Side-chain changes in a minibinder against a lytic transglycosylase

The target was a lytic transglycosylase from Enterobacterales.

Target sequence: MPAEVLAAQIWQESRGSLGASTVNGGNGLQDSGLMQVNSNTFADLQRKNPDLLGPDADPNSPRDNIMAGALYMKEQLNAFDGNMGAALRAYNSGPNNVNLNDLSDISKTGTGDATYVDKVLNFANIIKTGQGELPA

Starting binder sequence: DDDDDDDDDDDDKKLIKKYLKKYKYFFKALKEVLEDLDFSEDEIIDVGLRTFQRIFNVKVNKKVFKKEFDKIFN

Backbone model:
């Protein structure tokens, strides 16, 4: 999994709350910035990756939440043979809900962002190449 | 004009320190996860630096970034 893709996903999930880390002494990456890993997926990842998500791993902890997101994304990359766009759609909408002919298609889930794949790939490429600007 | 011949490294240091502390949970989480996924220190610093420069639309010295990043998160 490319590090710039992980950075782009975290930024995409939390960009509106990046500065909120200083407010009220909270964890900073609270509900608005979380990597959208549901409890069943978190538990599955924890079972599969006990070295990275130990038995005390907490989905409300920023590190454990983002680690779960990274591990889930690695599973999607494997499931889609390294197709980054398909893996990102699978990450956002679930692996059973990927339309390989239209990666913006979220018609079955209600939980996805139609623009997620394009935004994350664009951010990751900007980070990788140093060309372009991230959205304000 | 108070040009004290401060080099770009001192200006970079102030900017880096300000934004890494302001967004510490983002950069800390990124560092910790990439470390545990066996990314090298150089890879982590590279992605951290490039992300920083693109988010804030700035260019900063890599050695200064690494030094301040390490001070805050190590």
């Amino acid at each position: 999994m490319p590090a710039e893709v992980l950075a782009a996903q975290i930024w995409q999930e939390s960009r509106g709350s990046l500065g909120a880390s200083t407010v009220n002494g909270g964890n900073g990456l609270q509900d608005s910035g979380l990597m959208q890993v549901n409890s069943n997926t978190f538990a599955d990842l924890q079972r599969k990756n006990p070295d990275l998500l130990g038995p005390d791993a907490d989905p409300n902890s920023p590190r454990d939440n983002i680690m779960a997101g990274a591990l889930y994304m690695k599973e999607q990359l494997n499931a889609f043979d390294g197709n980054m766009g398909a893996a990102l759609r699978a990450y956002n909408s679930g692996p059973n809900n990927v339309n390989l002919n239209d990666l913006s298609d979220i018609s079955k889930t209600g939980t996805g962002d139609a623009t997620y794949v394009d935004k994350v790939l664009n951010f990751a490429n900007i980070i990788k190449t140093g060309q372009g600007e991230l959205p304000a | 004009d108070d040009d004290d011949d401060d080099d770009d490294d001192d200006d970079d240091k102030k900017l880096i320190k300000k934004y890494l502390k302001k967004y510490k949970y983002f950069f800390k989480a990124l560092k910790e996860v990439l470390e545990d996924l066996d990314f090298s220190e150089d890879e982590i610093i590279d992605v951290g630096l490039r992300t920083f420069q693109r988010i804030f639309n700035v260019k900063v010295n890599k050695k200064v970034f690494k030094k301040e990043f390490d001070k805050i998160f190590n």

All structures and outcomes here are computed predictions, and none was checked by experiment.

The first variant was E32M, in the binder's second helix, where Glu32 lay against target Arg63. It ranked worse than the starting design, which remained the running best. Methionine still reached Arg63, so the likely cost was the loss of a negative charge beside a positive one.

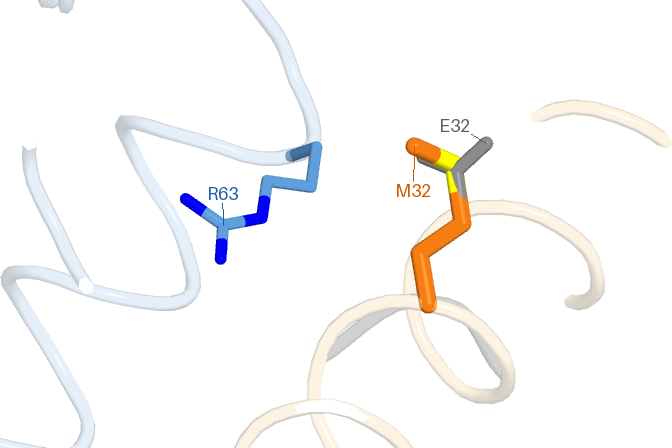
E32M beside target Arg63, with the old side chain in gray, the new one in orange and the target in blue. Dashes in these pictures mark polar contacts in a single prediction; the text goes by what most predictions agree on, which may be fewer bonds.

L30G+R50Y changed two helices. Leu30, in helix 2, sat against target Leu6, Ala7 and Ile10, while Arg50, in helix 3, touched target Ile127 and hydrogen-bonded to the backbone of Lys128. The pair was predicted to be harmful and was dropped. The binder shifted on the target, glycine only grazed Ile66, and tyrosine kept Ile127 without the hydrogen bond. Either the lost hydrophobic bulk or the lost bond could have been responsible.

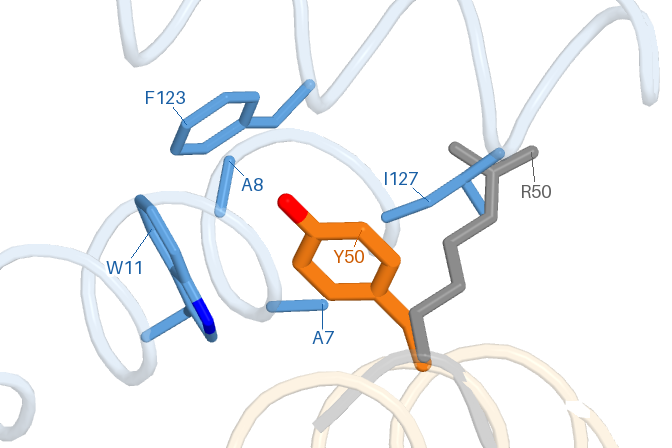
R50Y near target Ala7, Trp11, Phe123 and Ile127, with the old binder laid onto the new pose.

In K24A+A29G, both in helix 2, Lys24 had no steady partner and Ala29 touched target Ile66. This variant was superior by the score and became the running best. Ala24 had no lasting contact either, and Gly29 just brushed target Arg63 and Ile66. Elsewhere, binder Tyr25 gained target Pro62 and binder Arg54 lost target Gly130. The helix may have settled differently, but the contacts offered no clear explanation, and neither substitution was tested alone.

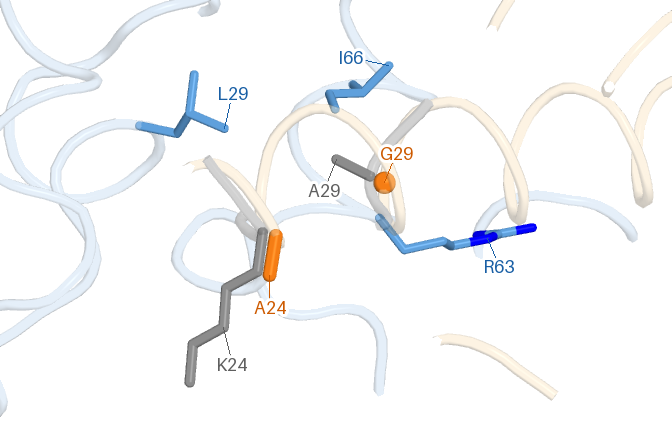
K24A+A29G with target Leu29, Arg63 and Ile66.

F39I replaced a binder loop phenylalanine that rested on target Ala3. Predicted affinity was lower than for the running best. Isoleucine made no steady contact, binder Glu43 came close to the similarly charged target Glu4, and binder Arg54 lost its hydrogen bond to the backbone of target Gly132. The shorter, branched side chain probably could not span the gap to Ala3.

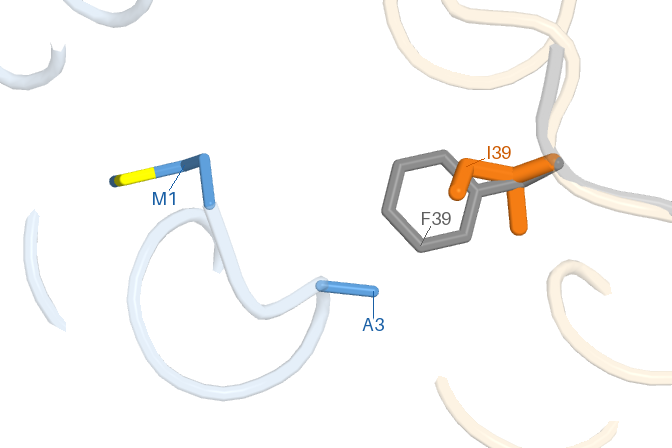
F39I with target Met1 and Ala3.

F39L put leucine in place of the same ring next to target Ala3. It too ranked worse, so Phe39 stayed. Leucine made only glancing contact with Ala3, again suggesting that the position needed the reach of the ring as well as its hydrophobicity.

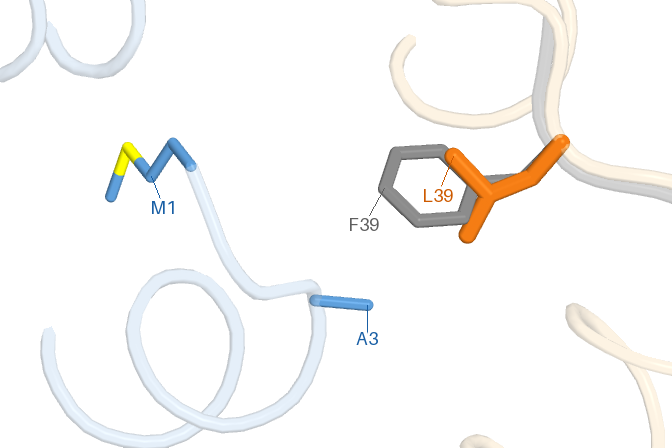
F39L with target Met1 and Ala3.

K22S+D36Q altered Lys22 in helix 1, which lightly touched target Leu18 and Thr22, and Asp36 in helix 2, which formed a salt bridge with target Arg63. The combination was expected to reduce affinity and was not kept. Serine lost touch with the target, glutamine hydrogen-bonded to Arg63, and binder Phe26 lost target Trp11. Trading a charge pair for a neutral hydrogen bond was a plausible cause, though it was not isolated.

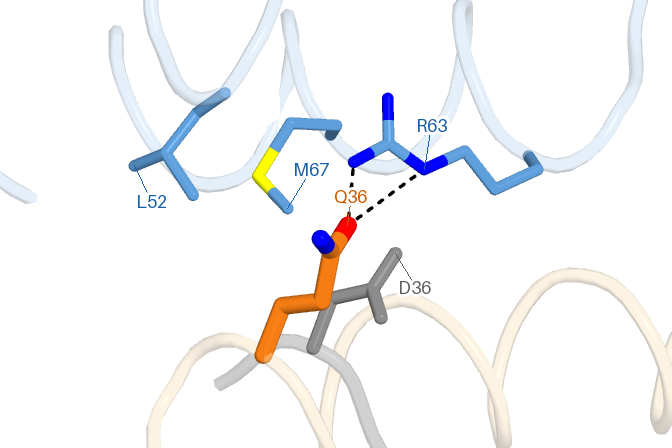
D36Q with target Leu52, Arg63 and Met67.

K22N changed only the lysine that skimmed target Leu18 and Thr22. It was predicted to be harmless but no improvement, and the running best stood. Asparagine had no steady partner, so those faint contacts seemed dispensable. That made D36Q the likelier culprit in the previous pair, although serine and asparagine need not behave alike.

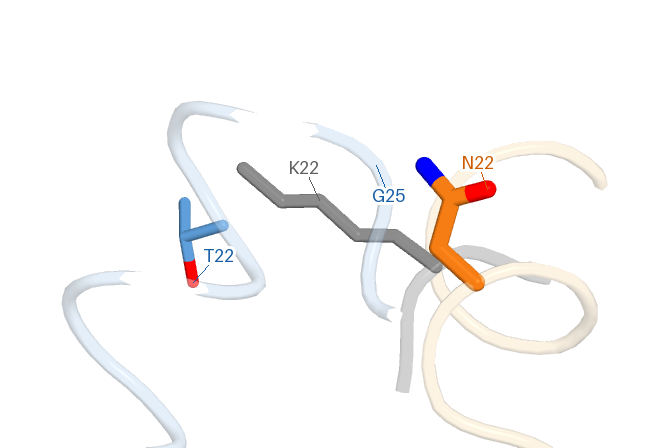
K22N with target Thr22 and Gly25.

L30I swapped the helix 2 leucine lying against target Leu6, Ala7 and Ile10 for its isomer. The result was inferior by the score, and Leu30 was retained. Isoleucine held Ala7 and Ile10 but missed Leu6. Because it branches closer to the backbone, it probably filled this hydrophobic patch less completely.

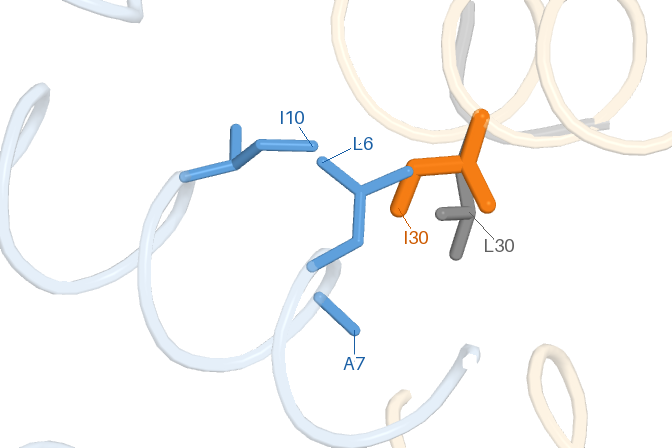
L30I with target Leu6, Ala7 and Ile10.

R50L removed the helix 3 arginine that contacted target Ile127 and the backbone of Lys128. It ranked worse and was set aside. Leucine preserved the Ile127 contact, but its side chain cannot donate a hydrogen bond, and binder Arg54 also lost its bond to target Gly132. Nonpolar contact alone seemed insufficient at this end of the target helix, where backbone carbonyls tend to be available.

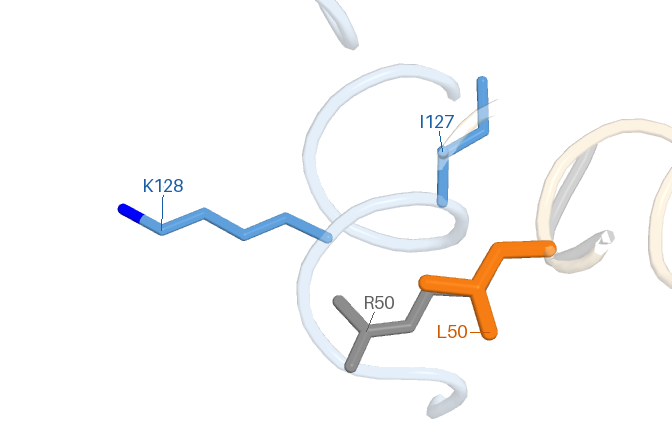
R50L with target Ile127 and Lys128.

K22L+Y25F involved Lys22, in faint contact with target Leu18 and Thr22, and Tyr25 of helix 2, which lay against target Asn27, Leu29 and Pro62. Predicted affinity fell, and neither substitution was kept. Leucine grazed target Thr22 and Val23, while phenylalanine exchanged Leu29 for Leu18. Binder Arg54 gained target Phe123 but lost its Gly132 bond. The tyrosine hydroxyl may have helped position the ring, though the paired change left that uncertain.

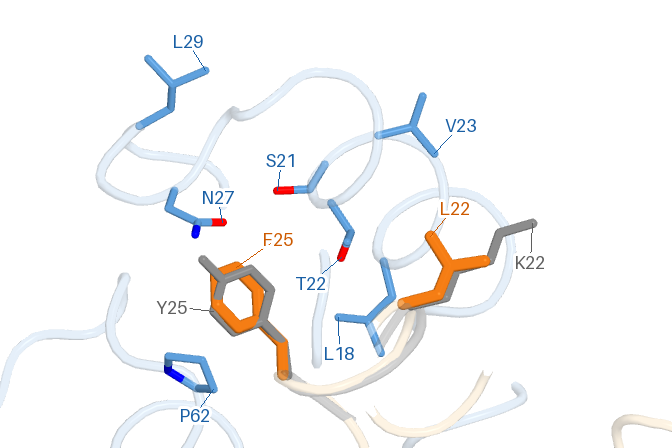
K22L+Y25F with target Leu18, Thr22, Val23, Asn27, Leu29 and Pro62.

V33I+V47L enlarged two binder valines. Val33 in helix 2 sat among target Arg63, Ile66 and Met67, and Val47 in helix 3 faced target Ala3. The variant ranked far worse and was discarded. Both new residues kept the same partners, so the contacts did not explain the drop. One or both sites may have been too tight for an extra carbon.

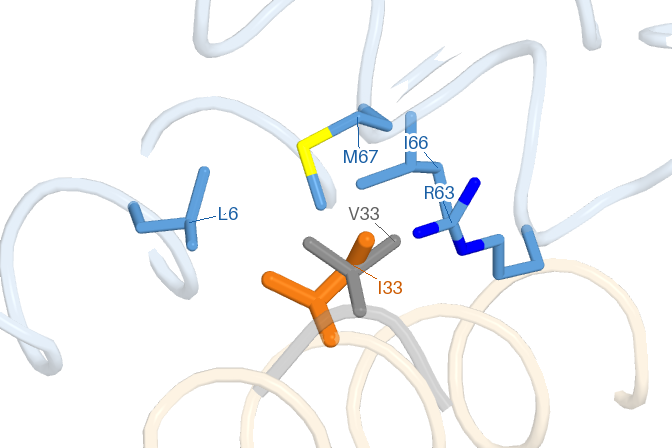
V33I with target Leu6, Arg63, Ile66 and Met67.

R50Y+N57D changed Arg50, with its contacts to target Ile127 and the Lys128 backbone, and the binder loop residue Asn57, which just reached target Glu133. This pair was predicted to be very harmful and was rejected. Tyrosine touched target Ile127 and Gly130 without the hydrogen bond, and aspartate made no steady contact. Binder Phe26 lost target Trp11, and binder Arg54 again traded its Gly132 bond for contact with Phe123. Repulsion between Asp57 and Glu133 may have added to the cost of removing the arginine.

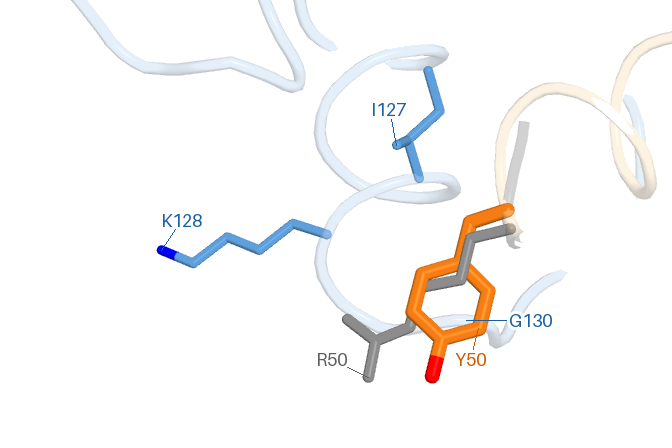
R50Y with target Ile127, Lys128 and Gly130.

V33L+L37V altered neighboring turns of helix 2, where Val33 met target Arg63, Ile66 and Met67, and Leu37 also met Met67. It was far inferior by the score and went no further. The binder could not be placed reliably, so there were no new contacts to interpret. Both variants that enlarged Val33 fared badly, which suggested a size limit, but each carried a second substitution.

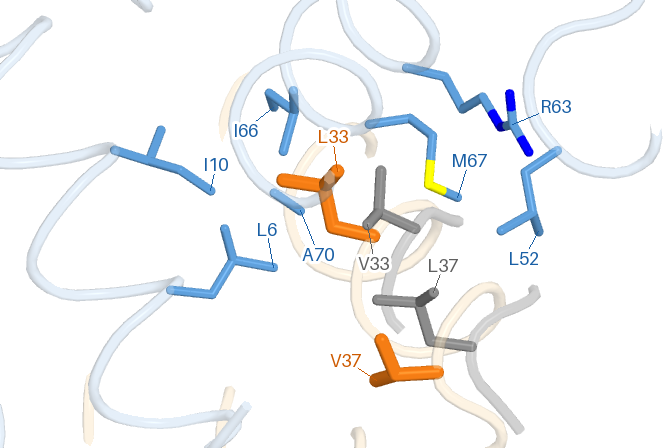
V33L+L37V laid onto the earlier design's pose, near target Leu6, Arg63, Ile66 and Met67.

R54N shortened a helix 3 arginine that leaned on target Ile126 and hydrogen-bonded to the backbone of Gly132. The change was expected to reduce affinity, so Arg54 stayed. Asparagine retained Ile126 but not the bond, probably because it was too short to reach the target loop.

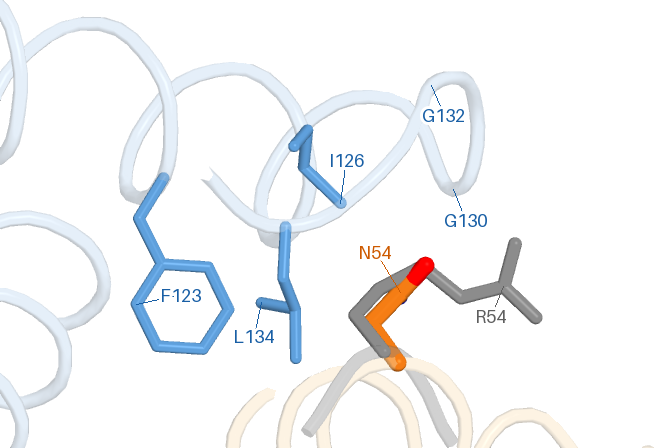
R54N with target Phe123, Ile126, Gly130, Gly132 and Leu134.

F26M replaced the helix 2 ring that contacted target Ile10, Trp11 and Leu18. Predicted affinity was higher, and F26M joined K24A+A29G in the running best. Methionine kept Ile10 and Trp11 and reached target Gly16 instead of Leu18. Binder Arg54 regained target Gly130 and formed a backbone-to-backbone hydrogen bond with target Leu134, while binder Leu30 lost target Ala7. A flexible hydrophobic chain may have fitted here in a way that let helix 3 seat more closely.

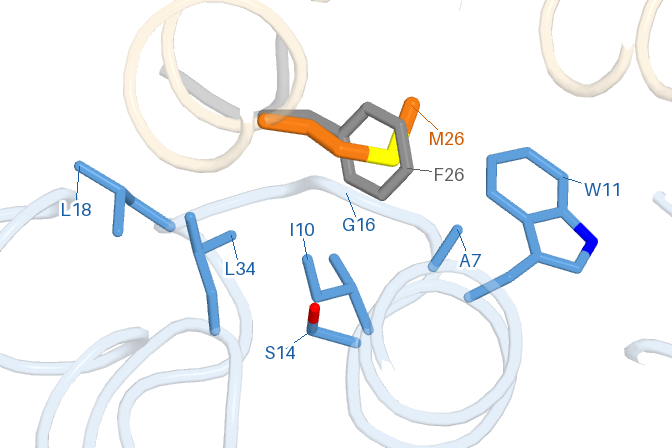
F26M with target Ile10, Trp11, Gly16 and Leu18.

V47H changed the helix 3 valine, which now touched target Ala3 and Glu4. It ranked far worse than the new running best and was dropped. Histidine contacted Ala3 and even hydrogen-bonded to its backbone, but lost Glu4. As with the earlier pair containing V47L, too much bulk was a possible cause, and the new bond did not compensate.

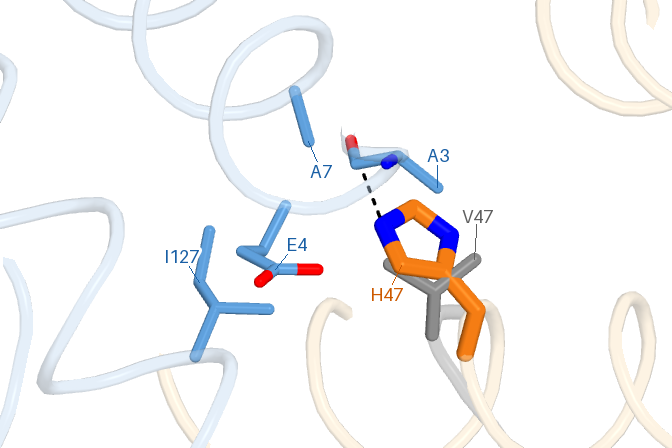
V47H with target Ala3, Glu4, Ala7 and Ile127.

N57R lengthened the binder loop asparagine that lay against target Glu133. Predicted affinity was about unchanged, and the running best stayed as it was. Arginine kept that contact and added a salt bridge to Glu133 and a hydrogen bond to the backbone of target Leu134. The cost of ordering and desolvating a long, charged side chain may have offset those gains.

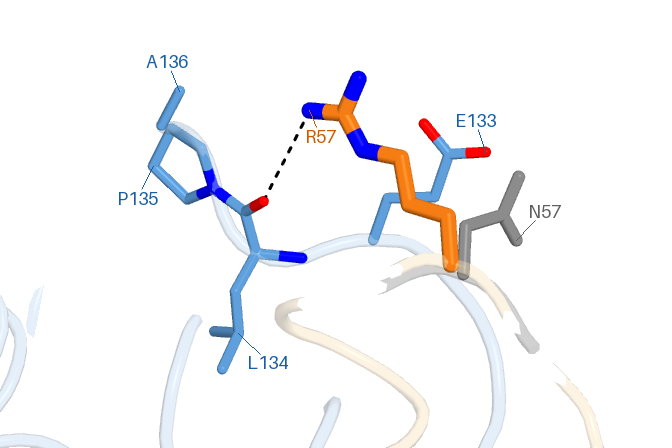
N57R with target Glu133, Leu134, Pro135 and Ala136.

Y23L+D38G+N57R combined three binder loop substitutions. Tyr23 touched target Trp11, Asp38 had no steady partner, and Asn57 lay against target Glu133. The set was predicted to be helpful and became the running best. Leu23 contacted target Gly16, Gly38 made no lasting contact, and Arg57 repeated its interactions with Glu133 and Leu134. Since N57R alone had been neutral, the gain presumably needed Y23L, D38G or both, perhaps through a better fit near Gly16 or a more relaxed loop.

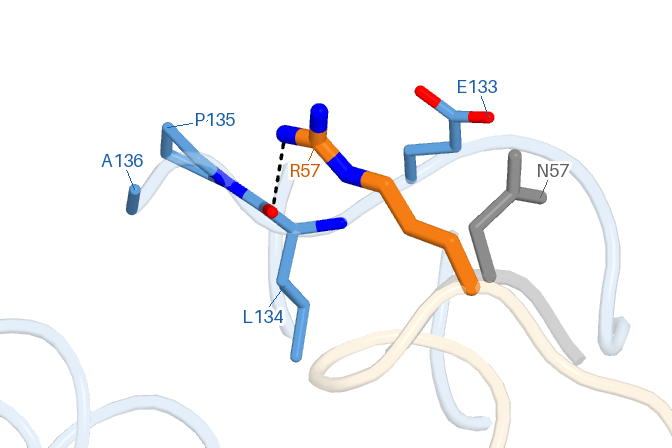
N57R, within Y23L+D38G+N57R, with target Glu133, Leu134, Pro135 and Ala136.

That variant was the best overall and carried Y23L+K24A+F26M+A29G+D38G+N57R. It ranked far better than the starting design, and its interface was predicted with confidence.

Final binder sequence: DDDDDDDDDDDDKKLIKKYLKKLAYMFKGLKEVLEDLGFSEDEIIDVGLRTFQRIFRVKVNKKVFKKEFDKIFN

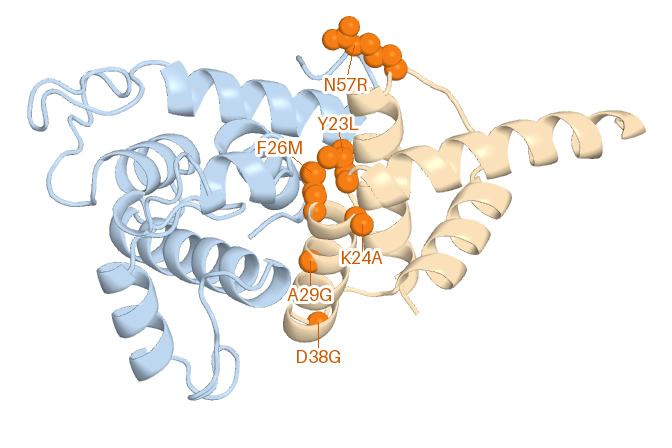
The whole final complex, with the target in pale blue, the binder in pale orange and the side chains that differ from the start as orange spheres.

The predictions favored a binder whose second helix presented a closely fitted hydrophobic face. That meant methionine over phenylalanine at 26 against target Ile10, Trp11 and Gly16, and leucine at 30 against target Leu6 and Ile10. Binder Val33 and Leu37 covered the patch around target Ile66 and Met67, and binder Tyr25 met target Leu18 and Pro62, though these were only changed in pairs. Acidic residues at binder positions 32 and 36 appeared to suit target Arg63, while target Ala3 was best served by a long aromatic side chain at 39 and a small valine at 47.

Along target Ile126 to Leu134, the predictions favored arginines at binder positions 50 and 54, long enough to lie against nonpolar side chains and still hydrogen-bond to the backbone. Arginine at 57 paired with target Glu133 but came with a gain only alongside binder Leu23 and Gly38. The changes to avoid, by these predictions, were neutralizing the acids near Arg63, replacing Arg50 or Arg54, trimming or reshaping Leu30 and Phe39, and adding bulk at 47 or, less certainly, at 33.